# A nanobody at the helical face of a thiamine-binding protein domain

The starting design is a 121-residue nanobody that sits against helices of a thiamine-binding protein domain-containing protein from Gammaproteobacteria. The structures and binding effects described here are all computed, not measured.

Target sequence: MQVTIDISMYPNREDFIPPIDGFIEKINQFDNLEIITFPTSTVVQGEYKHAMNAVQETIAACYLEFNMAIYVAKIIPGYEAL

Starting design: EVQLVESGGGLVKPGGSLRLSCAASGFNGSDFVMAWFRQAPGKEREFVSAILVLGLKVYVDSVKGRFTISRDNAKNSLYLQMNSLRAEDTAVYYCAADGDFFFPLLAEEYWGQGTLVTVSS

Structure prediction before any mutation:
């Protein structure tokens, strides 16, 4: 089953660009996903389990590297936006 | 029984290199978040680097570009290649493992005994 995940990151720090760039760089390391970054969000599309696991690990990695941030995600199972 | 055993610490001059090893037993390390922490004298233990279950690698800013974390699943071992060492890298280095895929390193489940790294002229 395919999924579309539309996710935005809001770092809790004044210097917020490095954490956002970090998220984008990390999520793009995964294979078998279609990923497009827009000015206000990143859209991740792929097999449901793989896409969900990739986003989860990317959030965990960003927490360890950049500390707390707010993530707002729309998760649309069975939909291909890209 | 879960055990983590670090090795490879020692005395090195500034600018030098060391490779730390962590042998894991009692669990499959590829199912865990594996990490390095360090504690300098008189300071709190601090995060250095981790490799997550799906393979993403994380580094604290002060070691980016100098340290490289890696994992050998066949040997069930974690490594930290430390290059361009500085006096401020002097610490006891600890291997840690956490089996909580969703909340990695919130409460490090297993710890090694540590290996001392001294960076001094």

Numbering is sequential along each chain, not an antibody scheme, and residues belong to the binder unless marked as the target's.

In CDR2, Leu52, Leu54, Leu56 and Val58 cover a patch that includes target Phe30, Ala60, Ala61 and Leu64, while the loop's backbone hydrogen-bonds to target Glu57. Framework Lys64 forms a salt bridge with target Glu65, and CDR3 reaches target Gln56, Ala60 and Leu64. Each step mutates the best design so far, called the reference, and is compared with it.

## The CDR2 loop and target Glu57

Step 1 combines p.Leu54Glu and p.Leu56Thr. Both leucines touch target Phe30 and Glu57, and Leu56 also meets target Lys26, Gln29, Thr58 and Ala61. When introduced into this binder, the pair is predicted to impair binding severely. No reliable pose emerges, perhaps because nonpolar surface is lost and an acid arrives beside target Glu57.

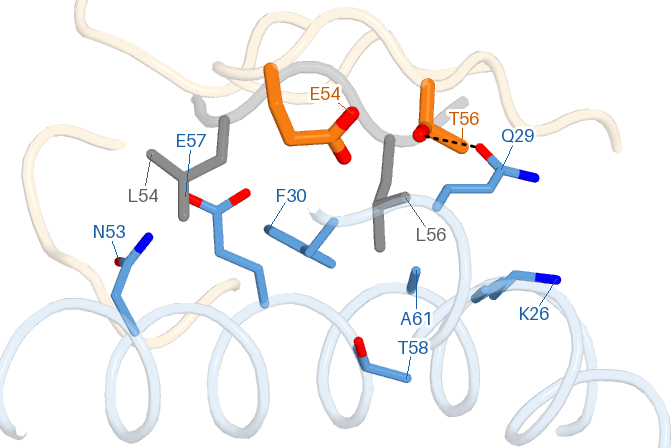
The p.Leu54Glu and p.Leu56Thr mutations near target Phe30 and Glu57, with old side chains gray, new ones orange and target residues blue. Only one of the repeated predictions is pictured each time, with dashes for its possible hydrogen bonds; a bond that most other predictions lack is treated as absent in the text.

Step 2 makes p.Phe32Tyr, p.Leu54Ser, p.Val58Ala and p.Phe101Glu. Phe32 has no steady contact, Leu54 touches target Phe30, Asn53 and Glu57, Val58 meets target Ala61, Leu64 and Glu65, and Phe101 meets target Gln56. Predicted affinity annotation: no real departure from the reference, which stays. Ser54 adds a hydrogen bond to target Glu57, and Glu101 bonds to target Gln56 but sits near that same acid. Two backbone bonds to target Glu57 give way to bonds with target Lys26 and Glu65, so gains may offset losses.

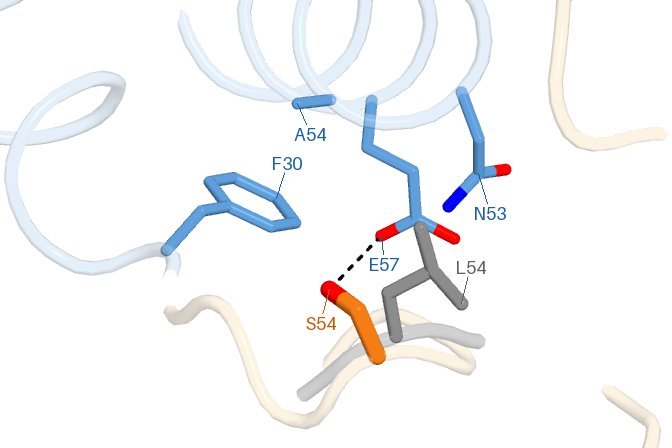
The p.Leu54Ser mutation beside target Phe30, Asn53 and Glu57.

Step 3 makes p.Leu52Asn, p.Leu54Asn, p.Leu56Thr and p.Phe101Ser. Leu52 rests on target Glu57, Ala60 and Ala61, the other leucines on target Phe30, and Phe101 on target Gln56. Per the calculation, the set appears to compromise binding heavily. The complex is not modelled with confidence, plausibly because three polar replacements strip the loop of its hydrophobic face.

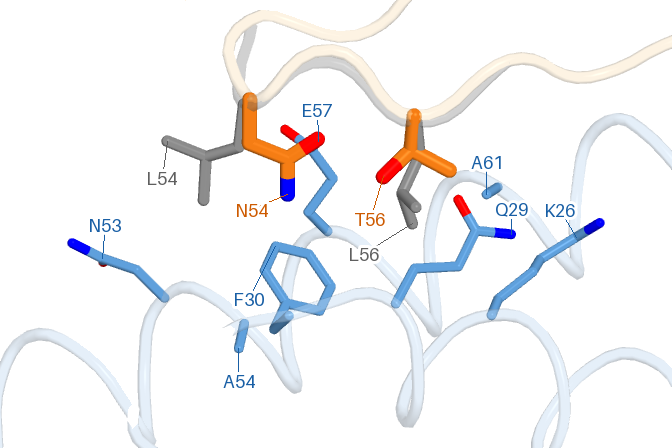
The p.Leu56Thr and p.Leu54Asn mutations laid onto the earlier pose, near target Phe30 and Glu57.

Step 4 pairs p.Leu52Lys with p.Leu54Asn, replacing two leucines that lie against target Glu57. Think of the pair as a large downgrade to predicted binding. No dependable pose results. Lysine could pair with the glutamate, but that probably would not repay burying a charge over the target's alanines.

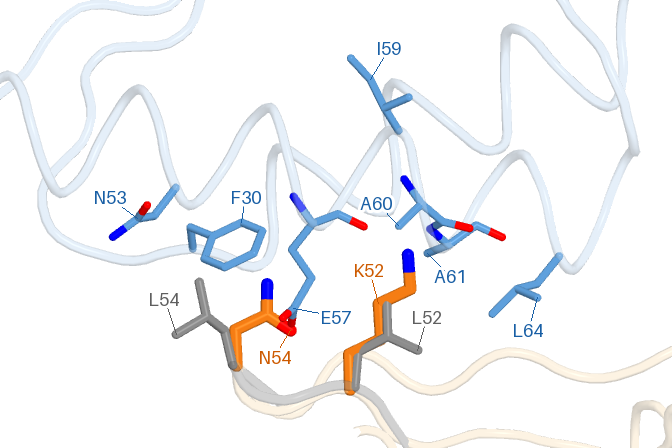
The p.Leu52Lys and p.Leu54Asn mutations laid onto the earlier pose, near target Phe30, Glu57 and Ala60.

## CDR2 and CDR3 around target Ala60 and Leu64

Step 5 makes p.Val58Ala and p.Glu108Phe. Val58 touches target Ala61, Leu64 and Glu65, while Glu108 has no steady partner. Tagged with both, the binder is predicted to bind more readily and becomes the reference. Ala58 keeps target Leu64 and Glu65, Phe108 grazes target Leu64, and Leu106 gains target Ala60 as Phe102 and Leu105 lose packing. The backbones of Lys57 and Tyr59 bond to target Lys26 and Glu65, respectively. These bonds also accompany Ala58 in step 2, suggesting that a smaller side chain lets the strand settle closer, though neither mutation is tested alone.

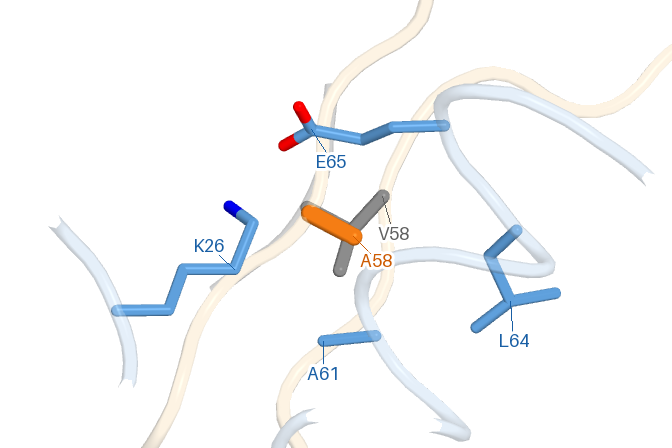
The p.Val58Ala mutation with target Lys26, Ala61, Leu64 and Glu65.

Step 6 makes p.Leu52Phe and p.Pro104Phe. Leu52 touches target Glu57, Ala60 and Ala61, and Pro104 now has no lasting contact. When introduced into this binder, the pair has essentially no effect on predicted binding and is not kept. Phe104 finds no partner, while Phe52 extends to target Leu64. That gain may be cancelled by the loss of two backbone bonds to target Glu57 and of Leu56's contact with target Gln29.

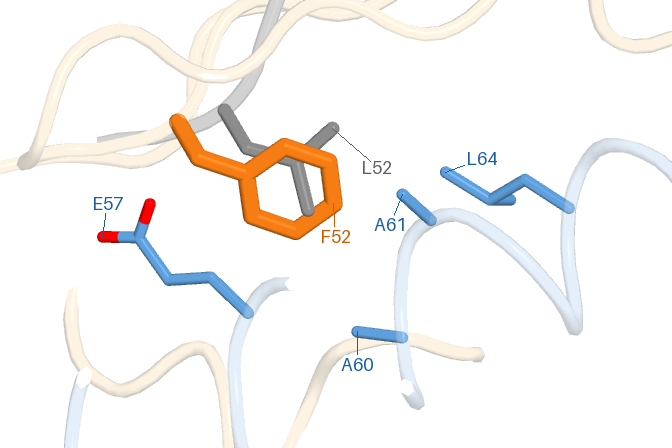
The p.Leu52Phe mutation with target Glu57, Ala60, Ala61 and Leu64.

Step 7 pairs p.Leu52Thr with p.Leu54Asn, changing the leucines over target Ala60 and Phe30, respectively. Predicted affinity annotation: a steep decline from the reference. Both new side chains hydrogen-bond to target Glu57, but three backbone bonds to it disappear, and Thr52 misses target Ala60 and Ala61. The added polar bonds seem a poor exchange for that fit.

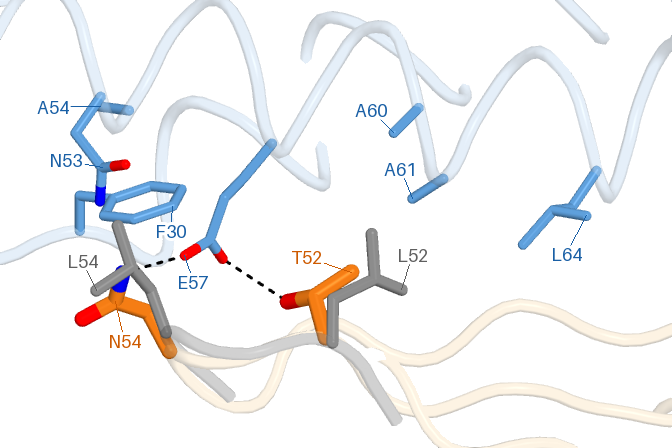
The p.Leu52Thr and p.Leu54Asn mutations with target Phe30, Glu57 and Ala60.

Step 8 makes p.Leu52Arg, p.Leu56Tyr, p.Phe101His and p.Phe103Arg. Both leucines touch target Glu57 and Ala61, Phe103 meets target Gln56, and Phe101 now lacks a steady contact. Per the calculation, the set appears to compromise binding greatly. The pose is uncertain, and charge at 52 or bulk at 56 could be responsible.

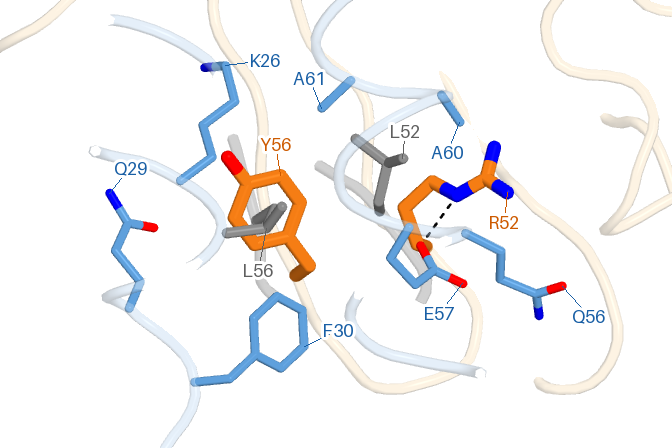
The p.Leu52Arg and p.Leu56Tyr mutations with target Phe30, Glu57 and Ala61.

Step 9 makes p.Leu52Ile and p.Leu106Phe. Both leucines touch target Ala60, and Leu106 also meets target Tyr63 and Leu64. Think of the pair as a major downgrade to computed binding. Phe106 keeps the same partners and Ala58 gains target Ala61, but Ile52 loses target Ala60. Branching next to the backbone may fit this spot poorly.

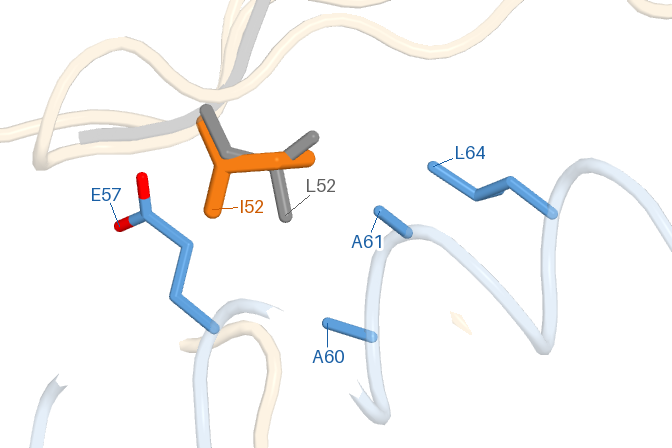
The p.Leu52Ile mutation with target Glu57, Ala60 and Ala61.

Step 10 makes p.Leu54Lys, p.Leu56Asn, p.Phe102Ser and p.Leu106Phe. Leu54 and Leu56 share target Phe30, Phe102 brushes target Gln56, and Leu106 meets target Ala60, Tyr63 and Leu64. Tagged with these, the binder is expected to bind far less readily. Lys54 loses target Asn53, Ala58 loses target Glu65, and Asn56 loses target Gln29 while hydrogen-bonding to target Thr58. Polar groups likely cover the target's aromatic ring less well than leucines.

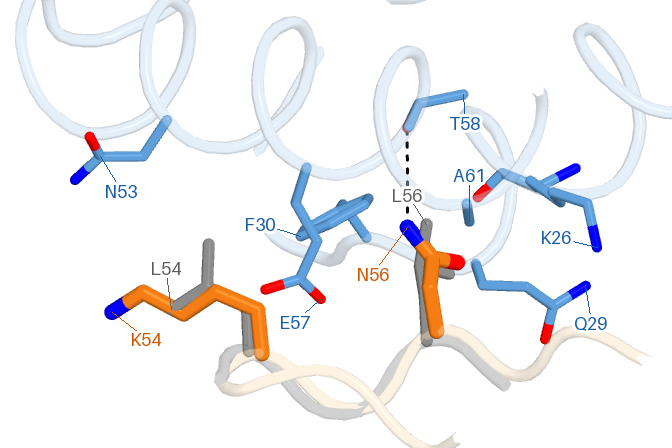
The p.Leu54Lys and p.Leu56Asn mutations with target Phe30, Glu57 and Thr58.

Step 11 combines p.Leu52Ile and p.Tyr59Leu. Leu52 rests on target Glu57, Ala60 and Ala61, and Tyr59 bonds through its backbone to target Glu65. When introduced into this binder, the pair sharply impairs predicted binding. Leu59 keeps the backbone bond, while Ile52 again misses target Ala60. The repeat suggests that shape matters at 52, beyond hydrophobicity.

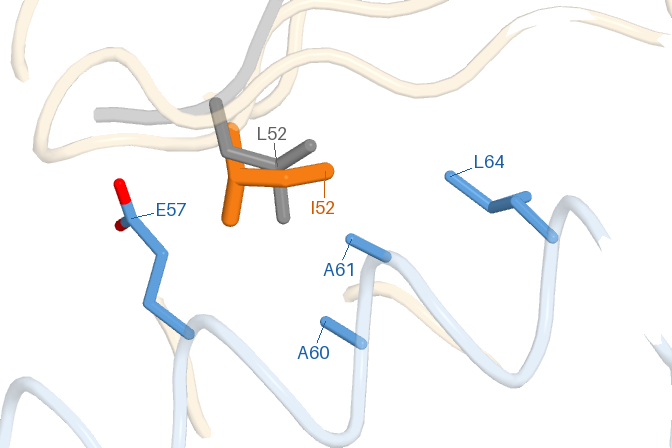
The p.Leu52Ile mutation beside target Ala60, Ala61 and Leu64.

Step 12 makes p.Leu52Phe, p.Leu54Ser, p.Asp100Met and p.Phe103Pro. Both leucines lie against target Glu57, Phe103 touches target Gln56, and Asp100 has no steady partner. Predicted affinity annotation: an improvement, and all four mutations enter the reference. Phe52 adds target Leu64, Ser54 adds a hydrogen bond to target Glu57, and Ala58 gains target Ala61, although two backbone bonds to target Glu57 go. Met100 and Pro103 make no lasting contact. Phe52 and Ser54 each appear earlier in neutral steps, so the gain may need both, or may come indirectly from CDR3.

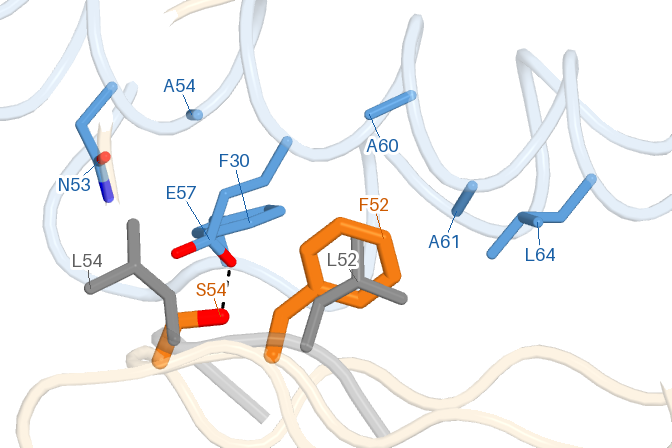
The p.Leu52Phe and p.Leu54Ser mutations with target Phe30, Glu57 and Leu64.

## The surface from target Phe30 to Ala61

Step 13 makes p.Phe52Met, p.Val53Tyr, p.Ser54Arg and p.Leu56Phe. All four old residues touch target Glu57, Val53 only faintly, and Ser54 and Leu56 also meet target Phe30. Per the calculation, the set appears to compromise binding severely. No trustworthy pose forms, possibly because three enlarged side chains crowd the loop.

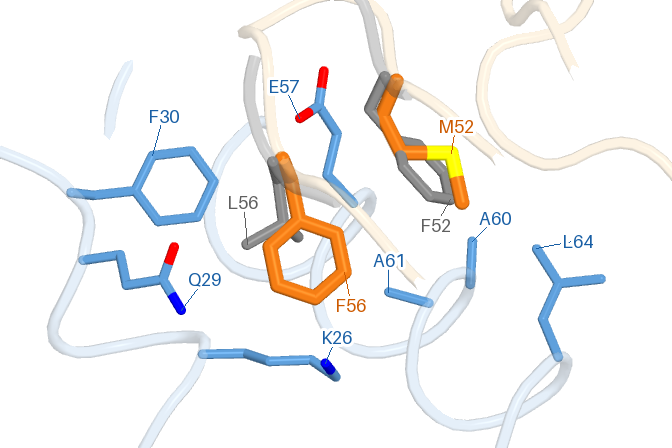
The p.Phe52Met and p.Leu56Phe mutations laid onto the earlier pose, near target Phe30, Ala61 and Leu64.

Step 14 makes p.Phe52Arg, p.Leu56Met, p.Ala58Phe and p.Leu105Trp. The first three positions converge on target Ala61, while Leu105 has no steady contact. Think of the set as a large downgrade to modelled binding. The binder cannot be placed reliably. Added charge and bulk may prevent a close approach to the helix.

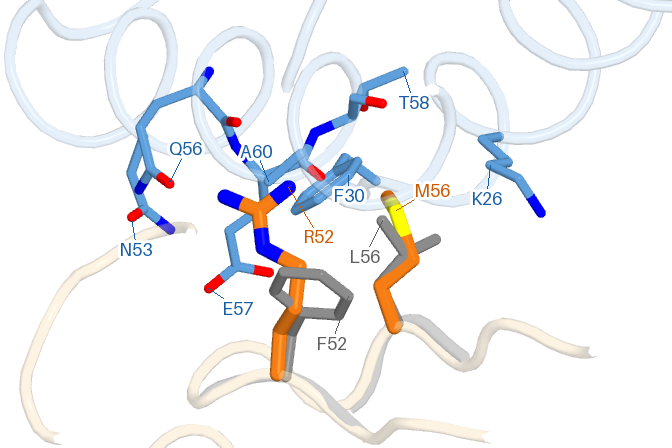
The p.Phe52Arg and p.Leu56Met mutations laid onto the earlier pose, near target Phe30, Glu57 and Ala60.

Step 15 makes p.Phe52Arg, p.Leu56Phe, p.Lys57His and p.Leu105Val. Phe52 and Leu56 share target Glu57 and Ala61, the Lys57 backbone bonds to target Lys26, and Leu105 lacks a partner. Tagged with these, the binder is predicted to bind much less readily. The pose is again unresolved, consistent with a poor fit for arginine at 52 or a ring at 56.

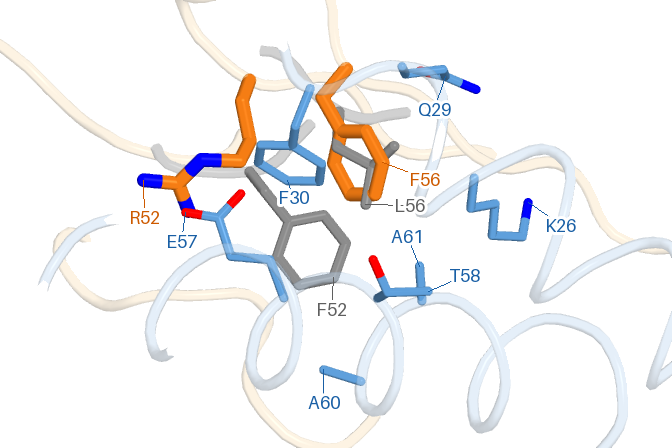
The p.Phe52Arg and p.Leu56Phe mutations with target Lys26, Phe30 and Ala61.

Step 16 makes p.Phe52Leu, p.Val53Pro, p.Leu106Val and p.Glu109Asp. Phe52 spans target Glu57, Ala60, Ala61 and Leu64, Val53 grazes target Glu57, Leu106 meets target Tyr63, and Glu109 has no steady contact. When introduced into this binder, the set impairs predicted binding. Leu52 misses target Ala60 and Leu64, and Ala58 also loses the latter. New contacts, including Val106 with target Leu64 and Met100 with target Gln56 and Glu57, apparently do not compensate.

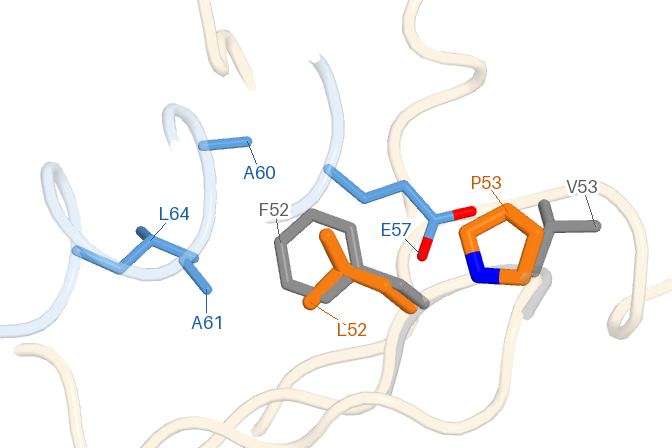
The p.Phe52Leu and p.Val53Pro mutations with target Glu57, Ala60 and Leu64.

Step 17 makes p.Phe52Leu, p.Lys57Leu, p.Leu105Glu and p.Glu109Asp. Only Phe52, lying along the target helix, and Lys57, bonded to target Lys26, hold steady contacts. Predicted affinity annotation: a decline from the reference. Leu57 preserves the backbone bond, but Leu52 again falls short of target Ala60 and Leu64. The ring's reach probably matters in this background, though both reversions also carry Asp109.

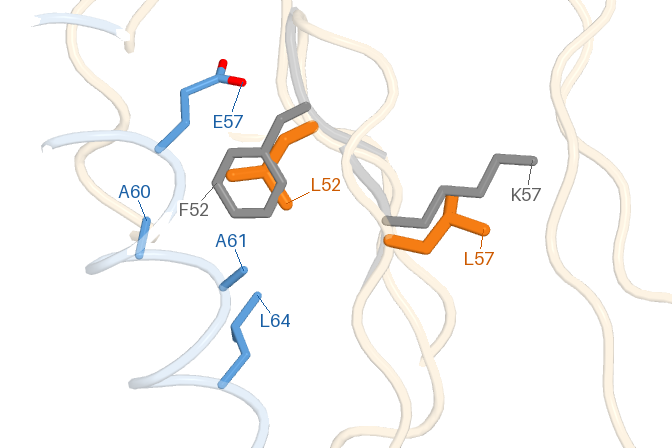
The p.Phe52Leu and p.Lys57Leu mutations with target Ala60, Ala61 and Leu64.

Step 18 pairs p.Phe52Asn with p.Leu105Gln. Phe52 covers target Glu57, Ala60, Ala61 and Leu64, whereas Leu105 has no regular partner. Per the calculation, the pair appears to compromise binding heavily. No convincing pose remains, most likely because a small amide cannot replace the ring on this largely nonpolar patch.

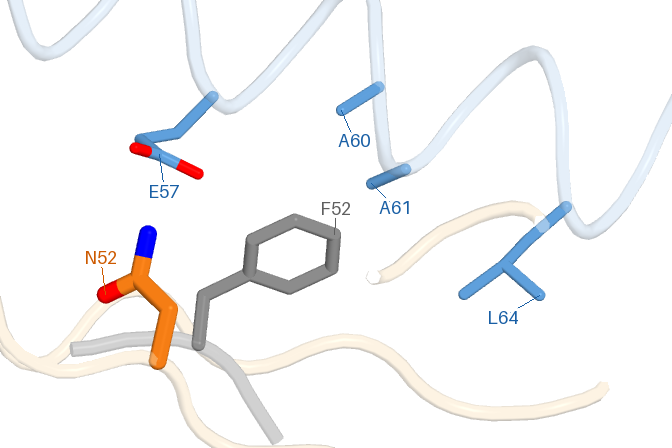
The p.Phe52Asn mutation with target Glu57, Ala60, Ala61 and Leu64.

Step 19 pairs p.Leu56Ser with p.Leu105Tyr. Leu56 touches target Lys26, Phe30, Glu57 and Ala61, while Leu105 makes no lasting contact. Think of the pair as a large downgrade to predicted binding. Ser56 only skims target Phe30 and Glu57, Ala58 loses target Leu64, and Tyr105 finds no partner. Serine probably leaves the leucine's niche unfilled.

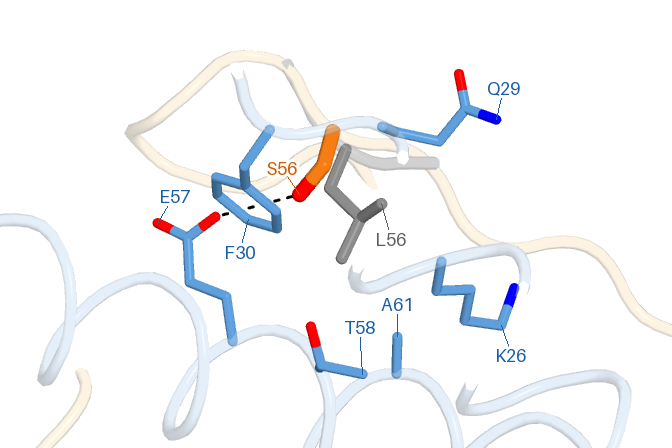
The p.Leu56Ser mutation with target Lys26, Phe30, Glu57 and Ala61.

## The whole interface

The best design comes from step 12 and carries p.Leu52Phe, p.Leu54Ser, p.Val58Ala, p.Asp100Met, p.Phe103Pro and p.Glu108Phe. It is predicted to bind far better than the starting design, with a confidently modelled interface.

Final design: EVQLVESGGGLVKPGGSLRLSCAASGFNGSDFVMAWFRQAPGKEREFVSAIFVSGLKAYVDSVKGRFTISRDNAKNSLYLQMNSLRAEDTAVYYCAADGMFFPPLLAFEYWGQGTLVTVSS

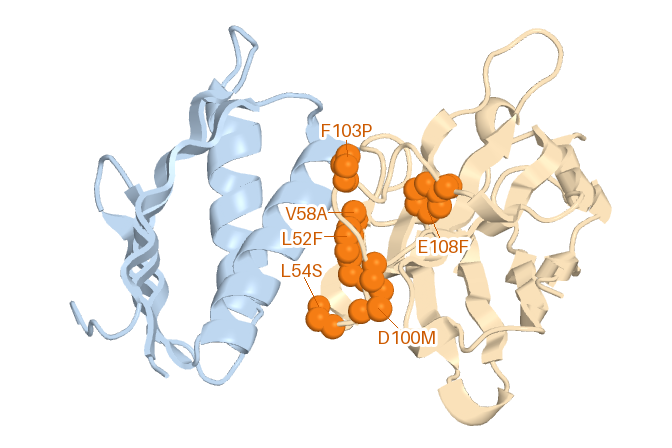
The final complex, with the target pale blue, the binder pale orange and side chains that differ from the start as orange spheres.

The predictions favor an interface carried by CDR2, although every step changes several residues, so individual preferences are inferences. Position 56 favors leucine between target Phe30 and Ala61, and every variant replacing it fares far worse. Position 52 favors a broad hydrophobic side chain across target Ala60, Ala61 and Leu64, with phenylalanine ahead of leucine in the final background. Position 54 accepts leucine or a serine that hydrogen-bonds to target Glu57.

A small alanine at 58 goes with backbone bonds from its neighbors to target Lys26 and Glu65. Around this core, Phe47 rests on target Leu64, Leu106 on target Tyr63, and Lys64 pairs with target Glu65.

The predictions disfavor charged, polar or beta-branched residues at 52, and polar or aromatic residues at 56. Despite the glutamates on this face of the target, they favor keeping close nonpolar packing at those two positions over trading it for side-chain hydrogen bonds or positive charge.